A methionine stood exposed on a helix of the target, a VapC family toxin from a type II toxin-antitoxin system of Chloroflexia. Its greasy, flexible side chain lay among valine, threonines, an arginine and an aspartate, and an 85-residue minibinder faced this patch with two helices. Nothing was measured in a laboratory: every structure and every outcome here was computed.

Target sequence: MAIYYADSSALTKRHVVEVGTPWVQALTDSAAGHGFITSRMSVVEVISALNRRQRERMINTVQYMRISTDFMGLCATTYQLVEVTEEVIDRARHLLEQHALRAYDAVQLASALLTDQIVRAGGDPPLLFLAADDRLLTVAQLEGLVVDNPNWHP

Starting binder: EKSLLDQLIELYREYKERKGEAALKIFFSIVAKYAWKILEDELEKAETKEELKEVARKKFGELTEDQKEFLDELFDAILEEKRRR

A model of the two together, with the target as the first chain:
């Protein structure tokens, strides 16, 4: 059993068939017994990514409705959604002062770092941070997270 | 060439048969946000289920039983969505 913190880019891979989708699907299968944590902000980010794919005609309206229904269903049953607290925002601000990150990448990384603190304080192994963006993963490693990328698992 | 309505009815049946009530609730909450693609501009004026039935009747004419079943649930979801605004 492992504890994963998934950035929205990794979650999008689970629901939209791309490089690494079978690997993410296997990790999130209930038989694997892994914990999956993400920010509540990931709902906004994944839905934004799906809407962009629809506008670009990479998925149609019915595919959008199916994928978004399945994603929201997993948010209710499988993914543990953590809140964007004042502490998360403060940490994200410090990360932006130290690293070239997009605002929502900084919020996700801050959320993952605070979650990792809680996991380690509970005596569990460090969480694994999942993202499909190598630049974000480089910053995550500099901040002390163990990382992985769906794109490395074709 | 299947219409959007027909494609959504097929997806509705899949969720009803295989996924259960919780998945259907999520499905209709999402579909209700796209109801303007189905019912167009007159959607905004309708405030009751009877008004929504009239919008659908005007747009699609006589409804099949499958269409009535789907739209009945969609109308409830549309009205719920309007209350949240």
């Amino acid at each position: 059993m492992a504890i994963y913190y998934a950035d929205s880019s990794a979650l999008t891979k689970r629901h939209v068939v791309e490089v690494g989708t079978p690997w993410v699907q296997a990790l999130t299968d209930s038989a694997a017994g892994h914990g999956f944590i993400t920010s509540r902000m990931s709902v906004v980010e994944v839905i934004s990514a799906l809407n962009r794919r629809q506008r670009e005609r990479m998925i149609n309206t019915v595919q959008y409705m199916r994928i978004s229904t399945d994603f929201m269903g997993l948010c209710a049953t499988t993914y543990q959604l953590v809140e964007v607290t004042e502490e998360v925002i403060d940490r994200a601000r410090h990360l932006l002062e130290q690293h070239a990150l997009r605002a929502y990448d900084a919020v996700q990384l801050a959320s993952a770092l605070l979650t990792d603190q809680i996991v380690r304080a509970g005596g569990d192994p460090p969480l694994l941070f999942l993202a499909a963006d190598d630049r974000l993963l480089t910053v995550a490693q500099l901040e002390g997270l163990v990382v992985d990328n769906p794109n490395w698992h074709p | 060439e299947k219409s959007l309505l027909d494609q959504l009815i097929e997806l509705y049946r899949e969720y009803k048969e295989r996924k259960g009530e919780a998945a259907l609730k999520i499905f209709f909450s999402i579909v209700a946000k796209y109801a303007w693609k189905i019912l167009e501009d007159e959607l905004e004026k309708a405030e009751t289920k009877e008004e929504l039935k009239e919008v659908a009747r005007k747009k699609f004419g006589e409804l099949t039983e499958d269409q009535k079943e789907f739209l009945d649930e969609l109308f409830d979801a549309i009205l719920e969505e309007k209350r949240r605004r």

In the starting model, the binder's first helix laid Leu4, Gln7, Leu8 and Leu11 against target Thr61, Val62, Met65 and Arg66, respectively. Binder Glu14 formed a salt bridge with Arg66, while Tyr15 rested on target Thr69 and hydrogen-bonded to Asp70 and the Arg66 backbone. From the second helix, Ile26 touched target Thr69 and Met72, and Ile30, Val31 and Tyr34 gathered around Met65. Tyr34 also met target Tyr64 and hydrogen-bonded to Asn51 and Gln54. This design served as the first lead, and every replacement below was made in the binder.

The first candidate combined Q7M and L11Y, and of the two designs, the current lead was predicted to be by far the better binder. Gln7 had lain against target Val62 and Leu11 against Arg66, but the variant could not be placed reliably. A bulky ring may have fitted poorly beside the arginine, though the two replacements could not be judged separately.

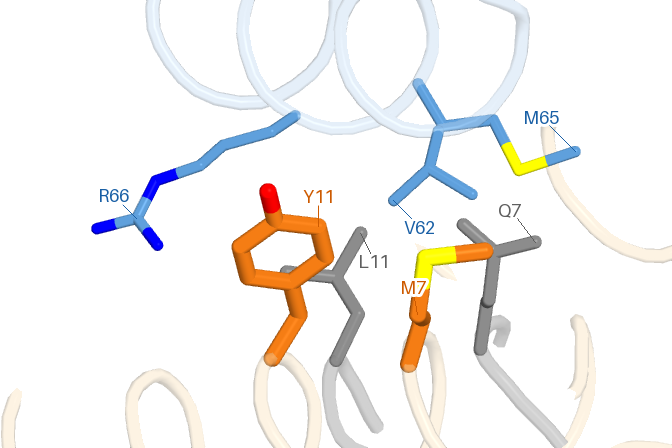
L11Y and Q7M near target Val62, Met65 and Arg66, with old side chains in gray, new ones in orange and target residues in blue. In every panel, a dashed line is a polar contact in that particular model; a bond that most other predictions lack is treated as absent in the text.

With L4I and L11K in place, modelled binding was far weaker. Leu4 had touched target Thr61, and no dependable arrangement emerged to show the new contacts. Lysine at 11 would have brought a positive charge beside target Arg66, a plausible liability, but the isoleucine could also have contributed.

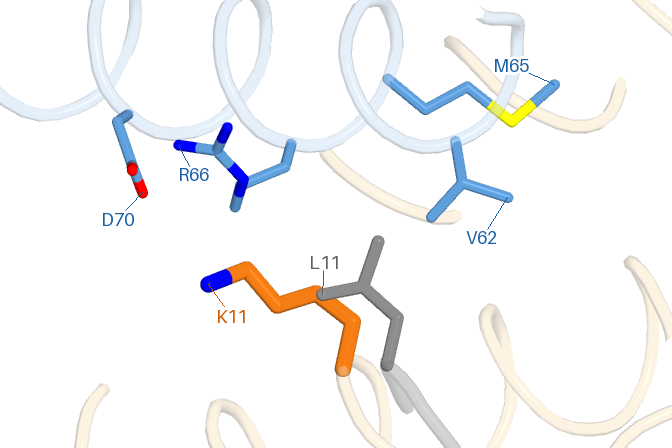
L11K with target Val62, Met65, Arg66 and Asp70.

The model suggested that I30V enhanced recognition of the target. Ile30 had touched target Met65, Ser68 and Thr69; valine, one carbon smaller, kept only the first two, and binder Tyr34 lost its contact with Tyr64. Those losses did not explain the gain, although a smaller side chain may have let the helices settle together more comfortably. This candidate became the current lead.

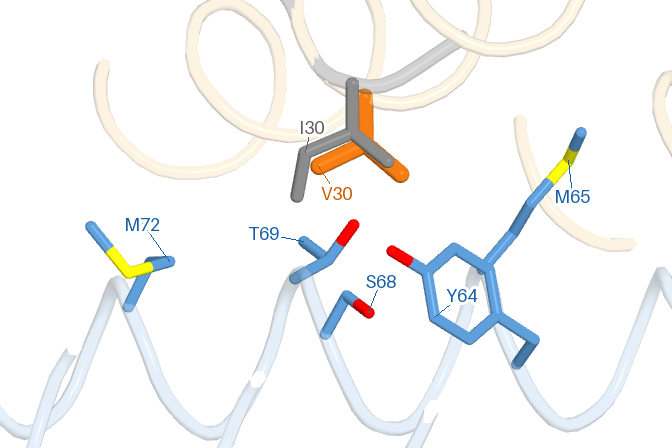
I30V among target Tyr64, Met65, Ser68, Thr69 and Met72.

Between the current lead and a candidate carrying Y15G and Y34F, the prediction strongly favored the lead. The variant had no trustworthy placement. Glycine removed the ring and hydroxyl with which Tyr15 had engaged target Arg66, Thr69 and Asp70, and it also tends to destabilize helices. Tyr34, by then resting on target Thr61 and Met65, lost only its hydroxyl, at an unknown cost.

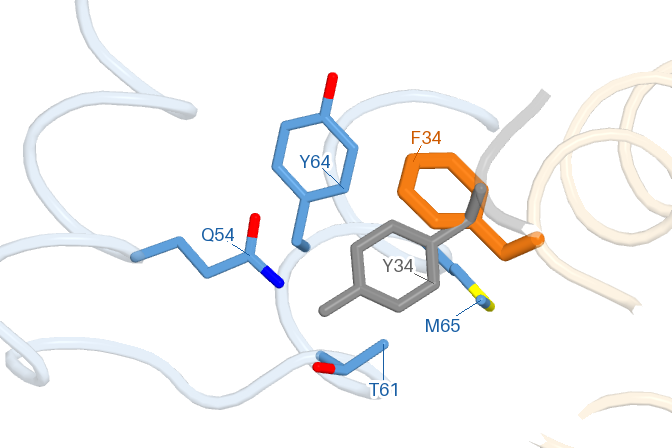
Y34F beside target Gln54, Thr61, Tyr64 and Met65.

Carrying Y15N and Y34F, the binder was expected to hold the target much less well, and again its position was uncertain. Asparagine can form hydrogen bonds, but was probably too short to reach target Asp70 while covering Thr69. Because Y34F was present again, the loss could not be assigned to position 15 alone.

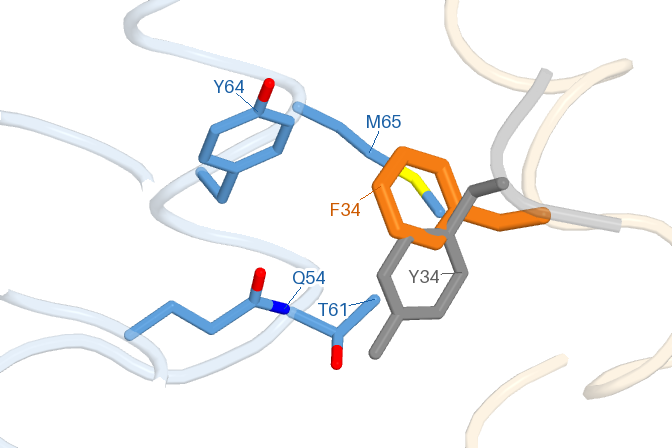
Y34F with target Gln54, Thr61, Tyr64 and Met65 around it.

The calculations indicated that L4K with A23V improved recognition. Leu4 had by then only grazed target Thr61 and Val62, and lysine did the same. Valine at 23 kept alanine's faint contact with target Thr69 and also brushed Gly73. Lysine may have suited an exposed edge, or valine may have filled a little space, but the contacts settled neither idea. Both replacements entered the current lead.

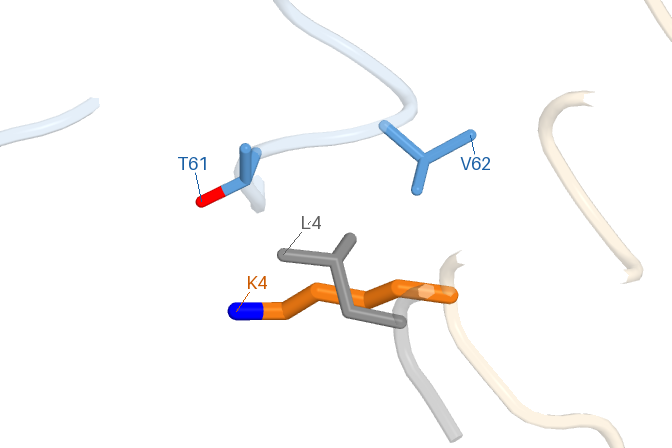
L4K near target Thr61 and Val62.

Of the L11V variant and the current lead, the lead was the better predicted binder. Both side chains touched target Arg66. An arginine's stem offers a hydrocarbon surface, and the shorter valine may have covered it less fully; valine is also less comfortable in a helix than leucine.

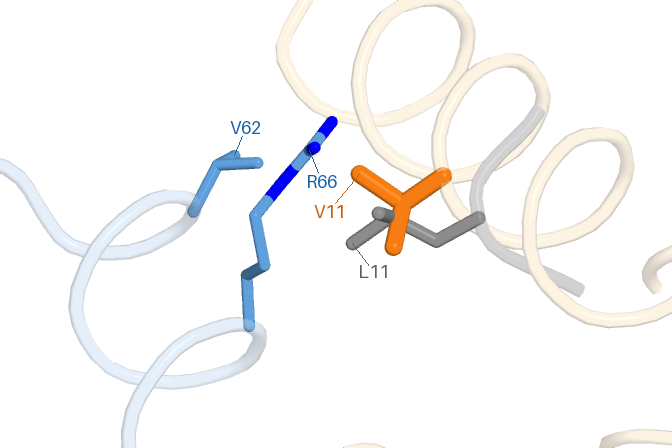
L11V alongside target Val62 and Arg66.

With Y34N in place, the binder plausibly bound less well, according to the model. Asparagine kept the contact with target Met65 but lost Thr61. Binder Lys4, Val30 and Val31 gained contacts with target Val62, Ser68 and Met65, respectively, yet these apparently did not make up for the broad aromatic ring.

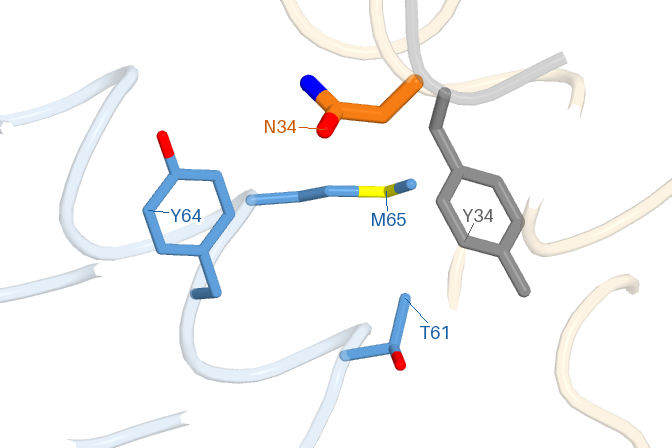
Y34N with target Thr61, Tyr64 and Met65.

The model suggested that L8K severely hindered recognition. Leu8 had nestled against target Met65, whereas the variant found no convincing seat. Burying a charged amine against a methionine means shedding water without gaining an opposite charge, which probably explained the result.

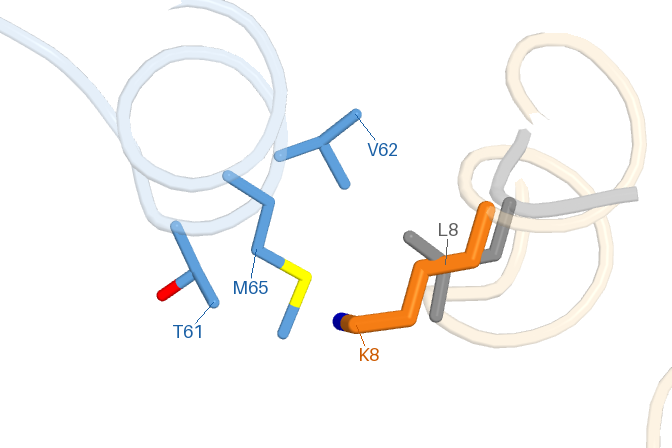
L8K, laid onto the earlier design's pose, near target Thr61, Val62 and Met65.

Compared with the current lead, the candidate bearing I9V, A22K and F28L was predicted to bind better. Positions 9 and 28 made no lasting target contact before or after. At position 22, lysine reached target Ala76, which alanine had not, presumably using its long hydrocarbon stem. That was the visible change, though effects of the other two on the binder's fold remained possible. All three were carried forward.

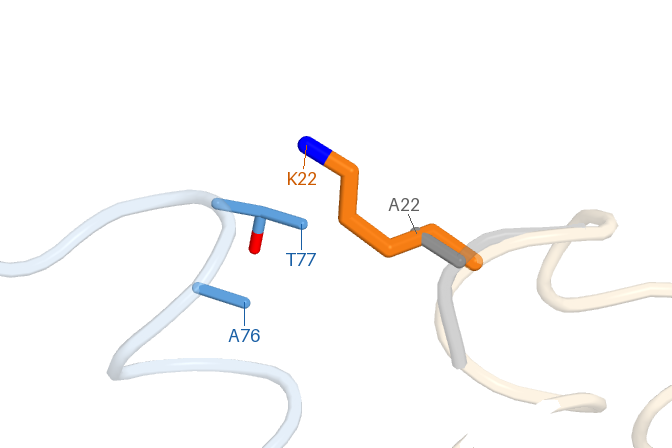
A22K near target Ala76 and Thr77.

With L11R and Y34F, computed binding fell steeply, and the complex could not be modelled with confidence. Leu11's contact with target Arg66 and Tyr34's with Thr61 and Met65 were both at stake. Repulsion between two arginines was one possible cause, but Y34F again prevented a clean attribution.

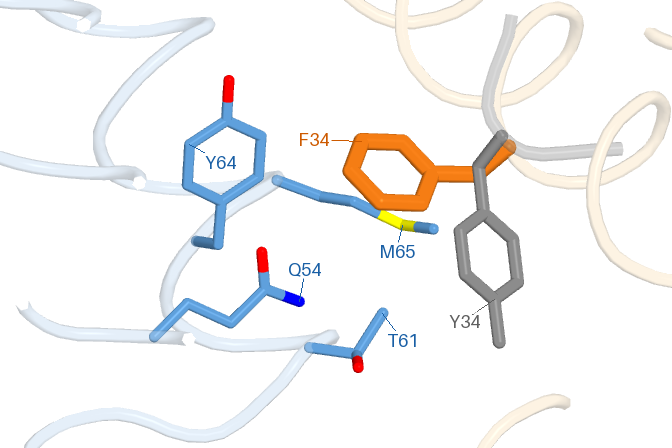
Y34F facing target Gln54, Thr61, Tyr64 and Met65.

In the model, V31M greatly impaired recognition. Val31 had only skimmed target Met65, and methionine pressed against it. Binder Lys4 and Leu11 also gained contacts with target Thr61 and Val62, and Lys22 hydrogen-bonded to the Ala76 backbone. These additions did not account for the decline; perhaps the longer side chain crowded Met65 or disturbed the binder's own packing.

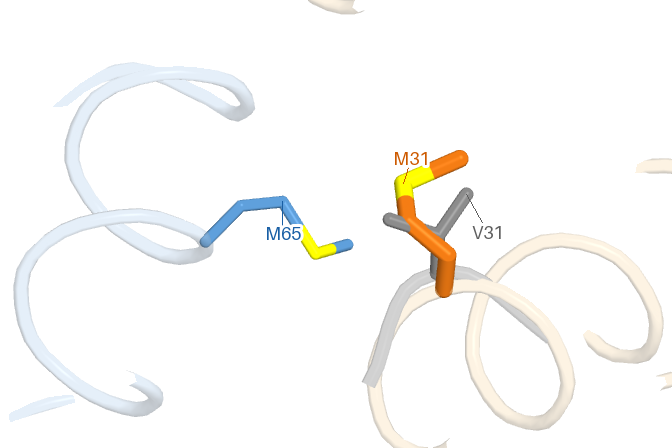
V31M next to target Met65.

Of the current lead and the K22N variant, the lead was expected to bind better. The shorter asparagine lost the contact with target Ala76. This supported the inference that reach mattered at position 22, and that lysine had contributed to the earlier gain.

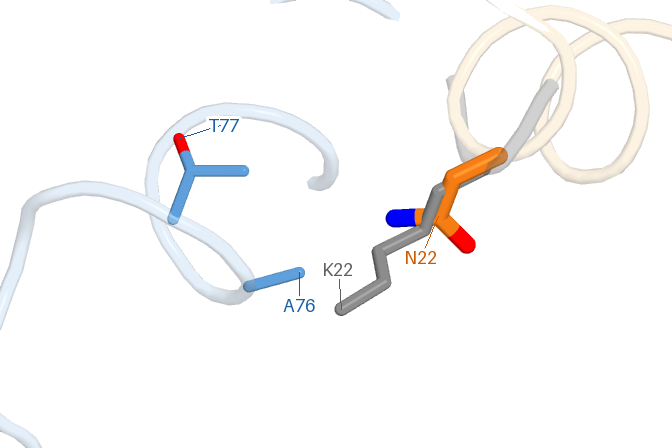
K22N beside target Ala76 and Thr77.

With L8F in place, predicted affinity was much lower. Phenylalanine touched target Val62 and Met65 just as leucine had, so the contacts alone gave no explanation. Taken with L8K, the result suggested that this position needed leucine's size and shape as well as its nonpolar character.

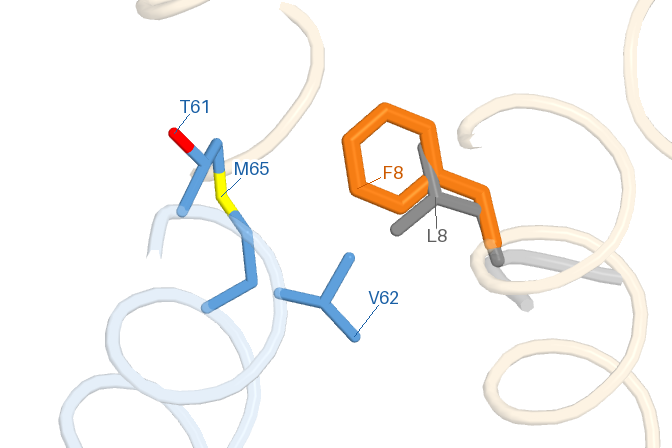
L8F against target Thr61, Val62 and Met65.

The calculations suggested that Y15I with V23D weakened recognition greatly. Isoleucine lost both of tyrosine's hydrogen bonds, to target Asp70 and the Arg66 backbone, and scarcely reached Thr69. Aspartate at 23 stayed in faint contact with target Thr69 and Gly73, neither of which could balance its charge. Either change could have hurt, and a new salt bridge from binder Lys19 to target Asp70 did not compensate.

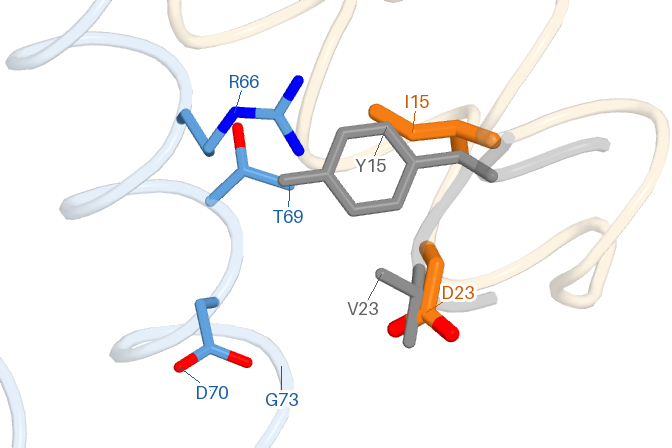
Y15I and V23D with target Arg66, Thr69, Asp70 and Gly73.

Between the F27M variant and the current lead, the lead was the stronger modelled binder by a wide margin. Both residues lay against target Thr69, leaving the difference unexplained by contacts. The rigid ring may have covered the threonine or braced the binder's helices better than a flexible methionine could.

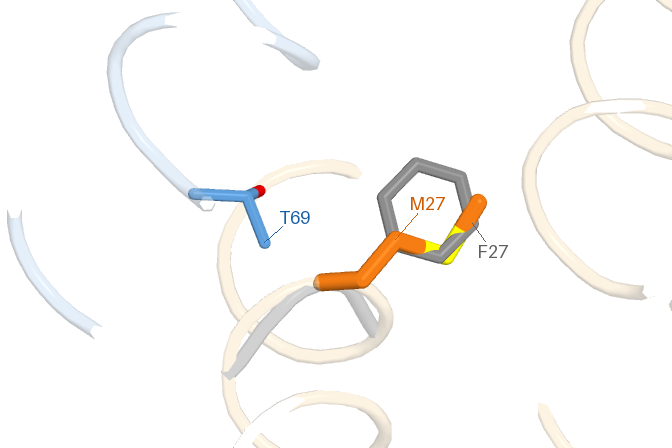
F27M beside target Thr69.

With L8W, V31L and Y34T together, the binder was predicted to bind far more weakly and had no reliable position on the target. All three original residues had bordered target Met65, with Leu8 also touching Val62 and Tyr34 touching Thr61. Enlarging 8 and 31 while shrinking 34 echoed earlier single replacements that had each fared poorly, but their shares could not be separated here.

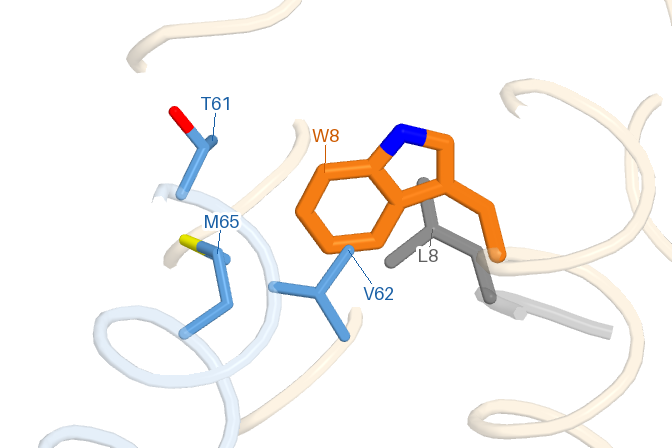
L8W near target Thr61, Val62 and Met65.

The best design overall therefore carried L4K, I9V, A22K, A23V, F28L and I30V. It was predicted to bind far better than the starting design, with a confidently modelled interface.

Final binder: EKSKLDQLVELYREYKERKGEKVLKIFLSVVAKYAWKILEDELEKAETKEELKEVARKKFGELTEDQKEFLDELFDAILEEKRRR

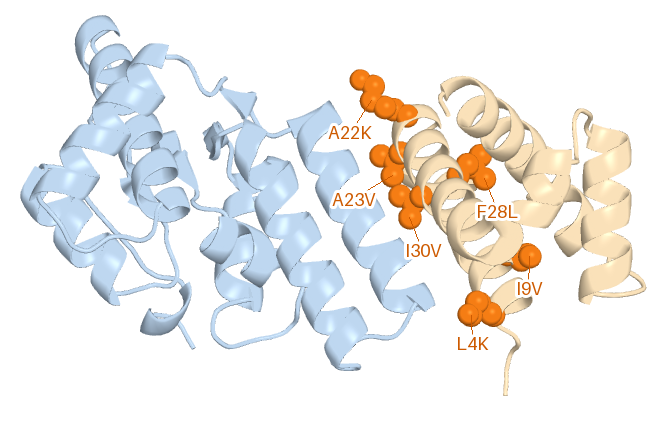
The whole final complex, with the target in pale blue, the binder in pale orange and side chains that differ from the start as orange spheres.

The predictions favored a closely fitted, largely nonpolar surround for target Met65: leucine at binder position 8, compact valines at 30 and 31, and the tyrosine ring at 34. Nearby, Gln7 covered target Val62. Around target Arg66, they favored leucine over valine at 11, beside the Glu14 salt bridge. Tyr15 combined packing on target Thr69 with hydrogen bonds to Asp70 and the Arg66 backbone, although it was never replaced alone. Ile26 and the aromatic Phe27 completed the cover over Thr69, and the long Lys22 extended the interface to target Ala76.

The predictions disfavored charge or an aromatic ring at 8, a longer side chain at 31, methionine at 27, and short polar residues at 22 or 34. Positive charge at 11 and the loss of Tyr15 also looked risky, on evidence from combined replacements only. Across the site, modelled binding appeared to depend more on how well each side chain fitted than on how many neighbors it touched.